The target is a GAF domain-containing protein from Agromyces, and the sequence shown may be one domain of it.

Target sequence: MTLPAGVAEAVERHPELPPFRLLLPAGWTRHLPTDDEERELLARMRERIRPLGRPDLEFQLTAGTKAAFRELRAKDGIAMYLPTEVGESTAVPMSMSACRITGPDGRPLDGQVAELFRRHGAEFLGDDRTIVRWRRTFATLPGLERVGTEQVNHLVPVPGTGRRVGVLLSTAILRDPGDPVEGIDLDALVAFADAIASTFAWAPSRGAAGD

The binder is a nanobody, a single antibody domain that grips with three loops, CDR1 to CDR3. Its residues are numbered straight along the chain.

Starting design: DVQLVESGGGLVQAGGSLRLSCAASGFTFSSYIMYWGRQAPGKGREWVSGISQEGDETAYASSVKGRFTISRDNAKNTLYLQMNNLKPEDTALYYCVKPAPPIPFYIGDPIKNGYWGQGTQVTVSS

All structures and binding outcomes here come from computer modelling; nothing was measured in a laboratory.

In the starting model, the long CDR3 does most of the work. Phe105 rests among the target's Leu41, Met45 and Arg48, with Ile103, Pro104, Tyr106 and Ile107 on mostly greasy surface around it. Further along, Lys112 forms a salt bridge with the target's Asp176. CDR1 and CDR2 cover the target's helical side: Tyr35 and Ala59 lie against Phe59, Ile33 against Ala63, and Glu57 pairs with Lys66.

Each variant below is compared with the working design, meaning the best one so far. Try guessing before reading each answer.

## Variant 1: position 57

Q: In CDR2, Glu57 forms a salt bridge with the target's Lys66. Kindly let me know what you would expect glutamate 57 to tyrosine to do to the strength of binding, if anything.

A: Probably strengthen it. The salt bridge goes, and Tyr57 lies against the target's Phe59 and Thr62 instead. An aromatic ring plausibly suits Phe59 better than a charge does. The prediction is a plain gain, so Tyr57 is carried forward.

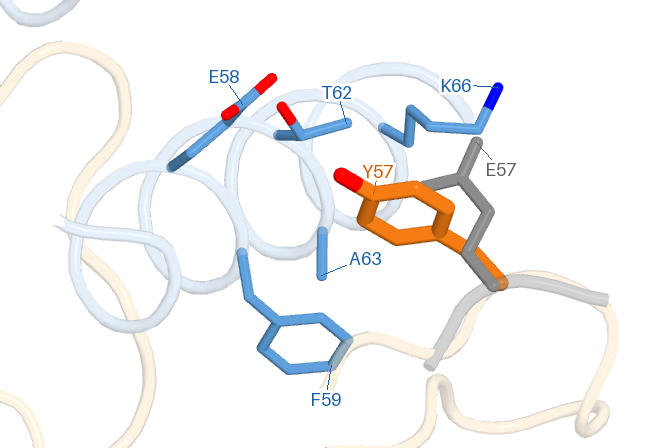
Close-up of glutamate 57 to tyrosine, old side chain gray and new one orange, with target residues including Phe59, Thr62 and Lys66 in blue. These views use one predicted model apiece and draw its polar contacts as dashes; the text counts only contacts that most of the models share.

## Variant 2: position 106

Q: In CDR3, Tyr106 sits against the target's Val92, Pro93 and Leu174. Does tyrosine 106 to arginine improve binding, or is it a liability?

A: It's a liability, by prediction. Arg106 keeps Pro93 and gains a salt bridge with the target's Asp179, but loses Val92 and Leu174. The new charge pair probably doesn't repay the lost nonpolar contact. The working design keeps Tyr106.

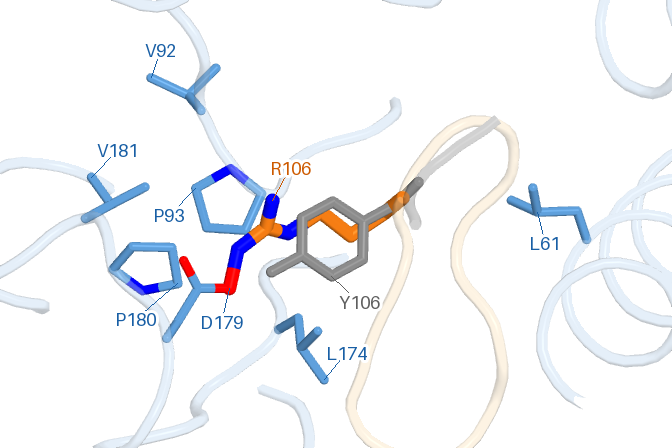
Close-up of tyrosine 106 to arginine, with target residues including Val92, Pro93, Leu174 and Asp179.

## Variant 3: positions 33 and 50

Q: Ile33 in CDR1 touches the target's Phe59 and Ala63, while Gly50 in CDR2 only grazes Phe59. Does the pair of edits, isoleucine 33 to leucine and glycine 50 to lysine, leave the binding affinity of the binder intact?

A: No, affinity is predicted to drop, and by a large margin. The model no longer settles on a placement for the binder, so there are no new contacts to read. Nor can the blame be divided between the two edits. Neither is kept.

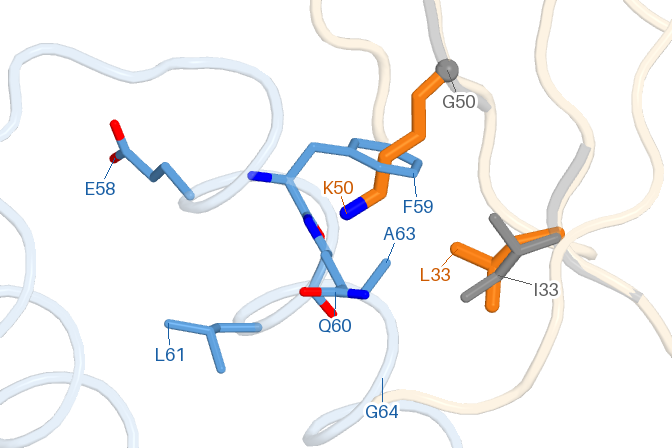
Close-up of isoleucine 33 to leucine and glycine 50 to lysine, laid onto the earlier design's pose, with target residues including Phe59 and Ala63.

## Variant 4: positions 54, 101 and 113

Q: Glu54 grazes the target's Arg70, and Pro101 grazes Thr149 and Leu174. Asn113 rests on Val147 and Asp176 and hydrogen-bonds to Asp176. I'd be much obliged if you could tell me whether glutamate 54 to aspartate, proline 101 to isoleucine and asparagine 113 to threonine together improve the affinity of this binder for the target.

A: No, affinity is expected to drop. Asp54 still just grazes Arg70, and Ile101 settles on Thr149. Thr113 is left with only a slight touch on Asp176. That lost polar contact may be the cost, though the three edits were not separated. All three are dropped.

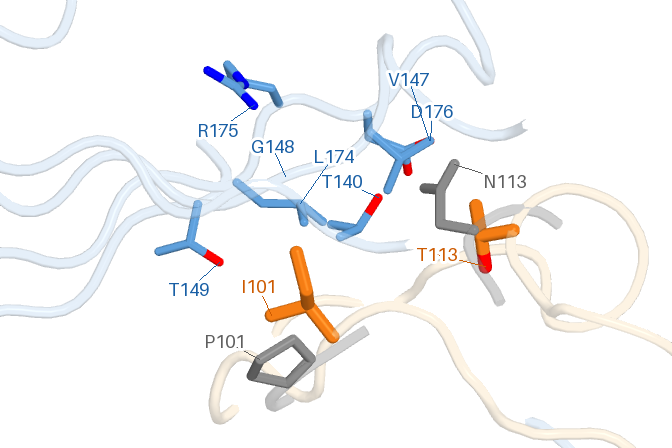
Close-up of proline 101 to isoleucine and asparagine 113 to threonine, with target residues including Val147, Thr149 and Asp176.

## Variant 5: position 108

Q: Gly108, in CDR3, makes a hydrogen bond from its backbone to the target's Gln60. Can I order glycine 108 to alanine without worrying about losing binding?

A: Yes, binding should hold about steady, according to the model. Ala108 makes the same backbone hydrogen bond, and a single added methyl group is a small change. With no gain predicted, the working design keeps Gly108.

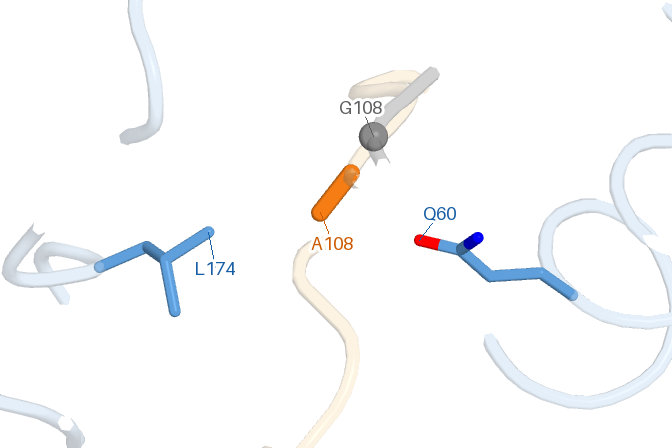
Close-up of glycine 108 to alanine, with the target's Gln60 and Leu174.

## Variant 6: positions 102, 103 and 107

Q: Three CDR3 residues change at once. Pro102 sits on the target's Gly64, Ile103 on Pro93, Met94, Ala172 and Leu174, and Ile107 on Ile49, Leu57 and Leu61. Kindly let me know what you would expect proline 102 to arginine, isoleucine 103 to glutamate and isoleucine 107 to proline to do to the strength of binding, if anything.

A: Probably strengthen it. Arg102 reaches Gln60 and hydrogen-bonds to the backbone of Pro177. Glu103 keeps most of its neighbors and adds a hydrogen bond to Ser95. Pro107 has no steady contact. The new polar contacts may outweigh what position 107 gives up, but the edits share the credit. All three are carried forward.

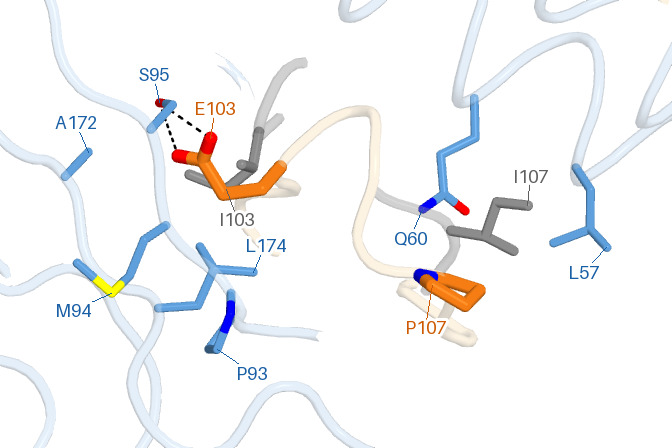
Close-up of isoleucine 103 to glutamate and isoleucine 107 to proline, with target residues including Leu57, Pro93, Met94 and Ser95.

## Variant 7: positions 50, 102 and 108

Q: Gly50 grazes the target's Phe59, and Gly108 now grazes Leu57 and Gln60. Arg102 holds Gln60 and the backbone of Pro177. Do glycine 50 to tyrosine, arginine 102 to isoleucine and glycine 108 to alanine, taken together, improve binding, or are they a liability?

A: They're a liability, and a large one by prediction. The binder again has no dependable placement, so the contacts explain nothing. Alanine 108 made little difference alone in an earlier working design, which points toward the other two edits without proving it. None is kept.

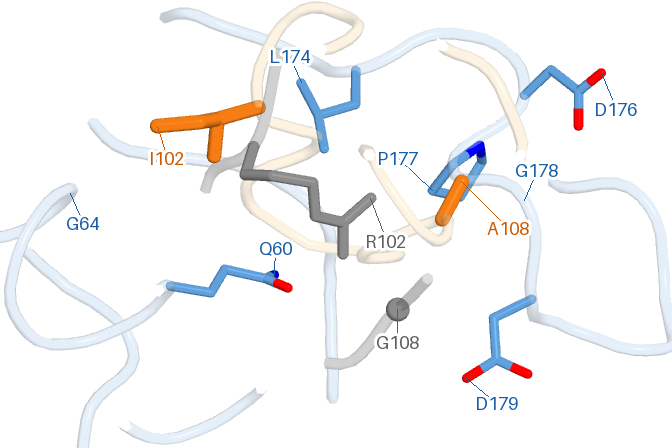
Close-up of arginine 102 to isoleucine and glycine 108 to alanine, laid onto the earlier design's pose, with target residues including Gln60, Gly64 and Pro177.

## Variant 8: position 50 alone

Q: Gly50 has no side chain and makes only slight contact with the target's Phe59. Does glycine 50 to leucine leave the binding affinity of the binder intact?

A: No, affinity is predicted to drop sharply. This is a single edit, so the loss belongs to it. The model gives no trustworthy pose to show why; a reasonable inference is that this spot has little room for a bulky side chain. Gly50 stays.

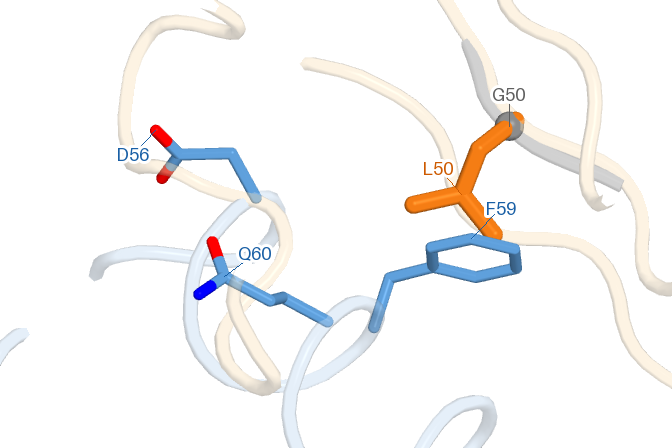
Close-up of glycine 50 to leucine, laid onto the earlier design's pose, with the target's Asp56, Phe59 and Gln60.

## Variant 9: positions 50 and 57

Q: Gly50 still grazes the target's Phe59, and Tyr57 covers Phe59 and Thr62. I'd be much obliged if you could tell me whether glycine 50 to threonine with tyrosine 57 to methionine improves the affinity of this binder for the target.

A: No, affinity is expected to drop, again by a lot. No reliable pose emerges. Threonine is smaller than leucine, yet the result fits the idea that position 50 tolerates little beyond glycine. How much methionine 57 adds to the loss is unknown. The working design is unchanged.

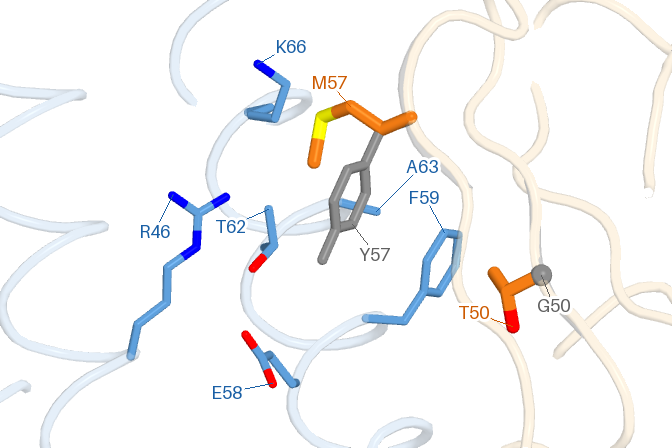
Close-up of glycine 50 to threonine and tyrosine 57 to methionine, laid onto the earlier design's pose, with target residues including Phe59, Thr62 and Lys66.

## Variant 10: position 102

Q: Arg102 lies on the target's Gln60 and hydrogen-bonds to the backbone of Pro177. Can I order arginine 102 to tyrosine without worrying about losing binding?

A: Yes, binding should hold about steady, by prediction. Tyr102 still covers Gln60, adds Gly64, and hydrogen-bonds to the backbone of Gly64 rather than Pro177. One polar contact seems to stand in for another. Arg102 remains in the working design.

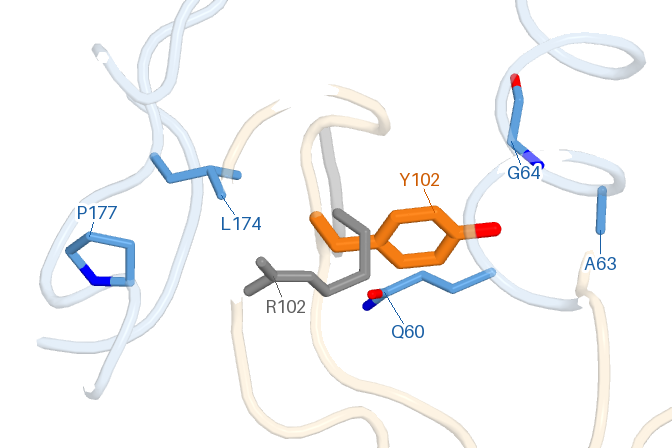
Close-up of arginine 102 to tyrosine, with target residues including Gln60, Gly64 and Pro177.

## Variant 11: positions 101 and 108

Q: Pro101 rests on the target's Thr140, and Gly108 grazes Leu57 and Gln60. Kindly let me know what you would expect proline 101 to valine and glycine 108 to alanine to do to the strength of binding, if anything.

A: Probably strengthen it. Val101 now lies on Val147, Gly148 and Leu174, and Ala108 makes a backbone hydrogen bond to Gln60. Tyr35 also gains a hydrogen bond to Gln60. Valine's nonpolar side chain suits its new neighbors, though the gain can't be assigned to either edit alone. Both are carried forward.

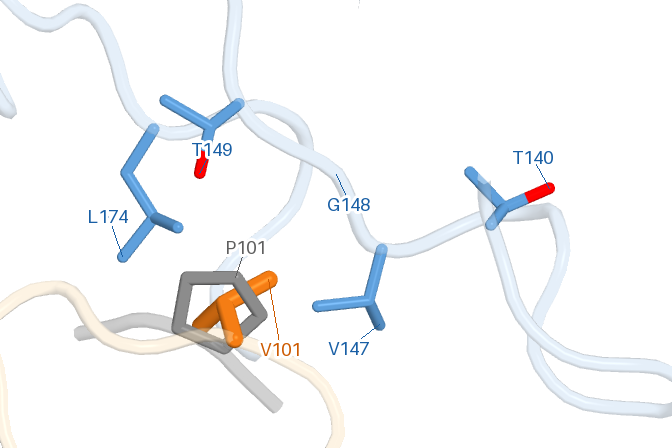
Close-up of proline 101 to valine, with target residues including Thr140, Val147, Gly148 and Leu174.

## Variant 12: positions 53 and 106

Q: Gln53 in CDR2 grazes the target's Ala63 and Ala67. Tyr106 lies on Pro93 and Met94 and hydrogen-bonds to the backbone of Val92 and Met94. Does glutamine 53 to valine plus tyrosine 106 to glycine improve binding, or is it a liability?

A: It's a liability, the model predicts. Val53 merely grazes Arg70, and Gly106 merely grazes Gln60 and Leu174. Glycine has no side chain to replace tyrosine's contacts, which probably accounts for much of the loss, although the edits came together. Neither is kept.

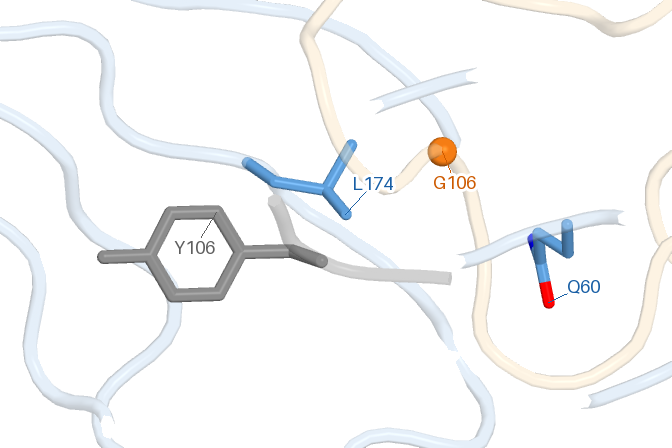
Close-up of tyrosine 106 to glycine, the old binder laid onto the new pose, with the target's Gln60 and Leu174.

## Variant 13: positions 57 and 107

Q: Tyr57 covers the target's Phe59, Thr62 and Ala63, and Pro107 sits on Leu57, Gln60 and Leu61. Does tyrosine 57 to alanine with proline 107 to leucine leave the binding affinity of the binder intact?

A: Yes, affinity is predicted to stay about the same. Ala57 barely reaches Phe59 and Thr62, while Leu107 keeps its predecessor's contacts and adds Ile49. Greasy contact gained at 107 may offset what is lost at 57. The working design keeps Tyr57 and Pro107.

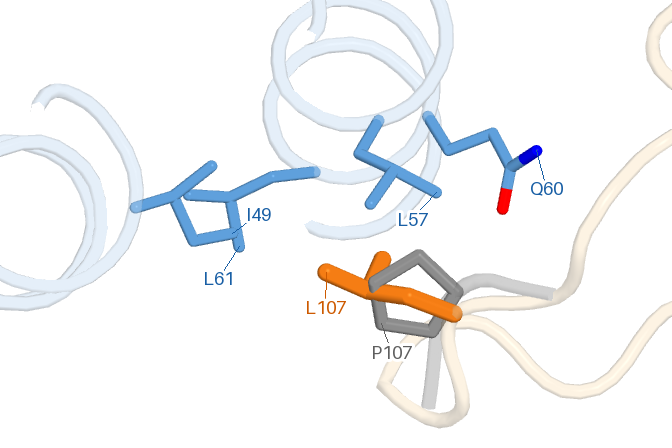
Close-up of proline 107 to leucine, with the target's Ile49, Leu57, Gln60 and Leu61.

## Variant 14: positions 51 and 105

Q: Ile51 in CDR2 grazes the target's Phe59. Phe105 is surrounded by Met45, Thr65, Ala68, Met80, Leu82 and Ser95. I'd be much obliged if you could tell me whether isoleucine 51 to phenylalanine and phenylalanine 105 to glutamine improve the affinity of this binder for the target.

A: No, affinity is expected to drop far. Phe51 grazes Phe59 just as before, but Gln105 touches only Ser95 and Ala172. A polar side chain is a poor substitute in a largely nonpolar pocket, so position 105 is the likelier culprit. Both edits are dropped.

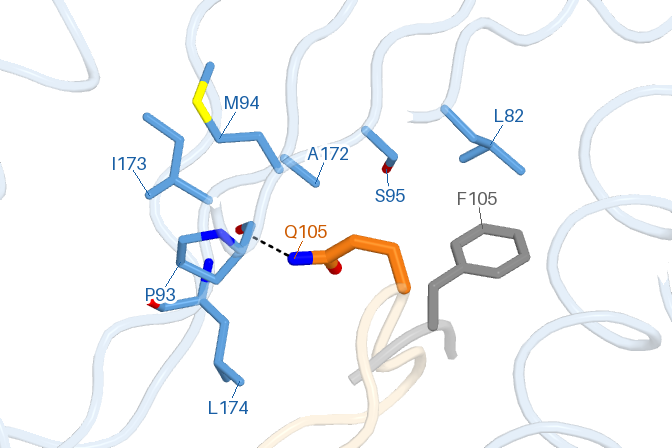
Close-up of phenylalanine 105 to glutamine, with target residues including Leu82, Ser95 and Ala172.

## Variant 15: positions 50, 105 and 108

Q: Gly50 grazes the target's Phe59, Phe105 fills its pocket, and Ala108 holds Gln60 through its backbone. Can I order glycine 50 to tyrosine, phenylalanine 105 to asparagine and alanine 108 to tyrosine without worrying about losing binding?

A: No, binding likely drops, and heavily. The model offers no settled pose, so the contacts cannot say which edit matters most. Polar Asn105 and the side chain added at position 50 are both plausible causes. The working design stands.

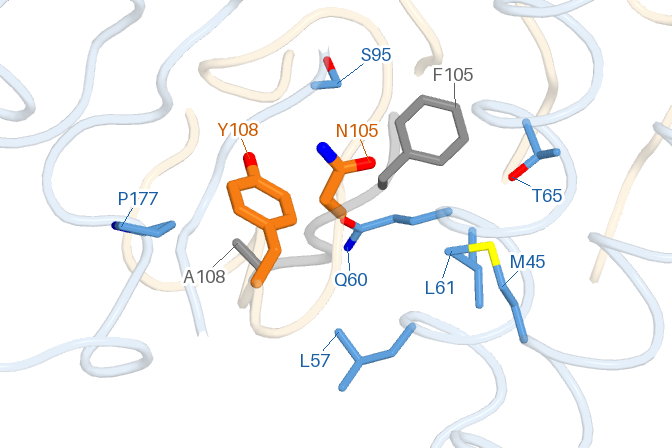
Close-up of phenylalanine 105 to asparagine and alanine 108 to tyrosine, laid onto the earlier design's pose, with target residues including Met45, Gln60, Thr65 and Ser95.

## The design that comes out best

The best design overall is the one reached at variant 11. It carries Tyr57, Val101, Arg102, Glu103, Pro107 and Ala108, and is predicted to bind far better than the starting design.

Final design: DVQLVESGGGLVQAGGSLRLSCAASGFTFSSYIMYWGRQAPGKGREWVSGISQEGDYTAYASSVKGRFTISRDNAKNTLYLQMNNLKPEDTALYYCVKPAVREPFYPADPIKNGYWGQGTQVTVSS

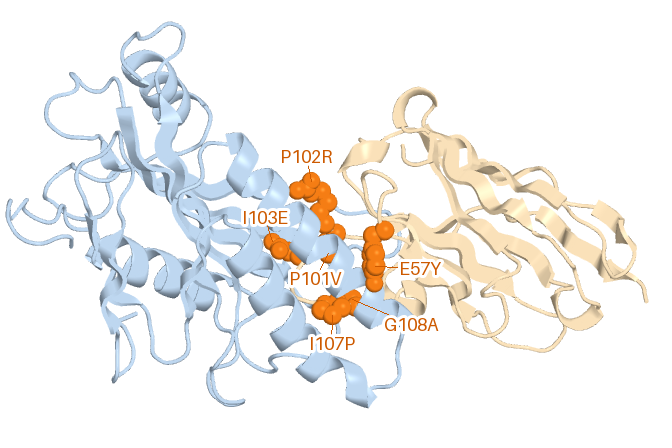
The whole final complex, target pale blue and binder pale orange, with the side chains that differ from the start as orange spheres.

## What this target wants from a binder

The predictions favor a large nonpolar ring at position 105, among the target's Met45, Ala68, Met80 and Leu82. Glutamine and asparagine there both came with heavy predicted losses, though never as lone edits. Position 106 favors tyrosine: arginine alone was worse, and glycine was worse alongside another edit.

Position 50 is best left as glycine. Leucine alone was predicted to be very costly, and lysine, threonine and tyrosine all appeared in variants that fared as badly.

At 57, tyrosine against the target's Phe59 beats glutamate, yet alanine was tolerated when leucine came in at 107. Position 102 accepts arginine or tyrosine about equally, both able to make polar contacts; isoleucine remains unresolved. Valine at 101 and glutamate at 103 look favorable, but each arrived in company. Position 108 takes glycine or alanine, and needs little more than its backbone.

So keep the CDR3 center greasy, put polar groups where they find partners, and avoid adding bulk at position 50.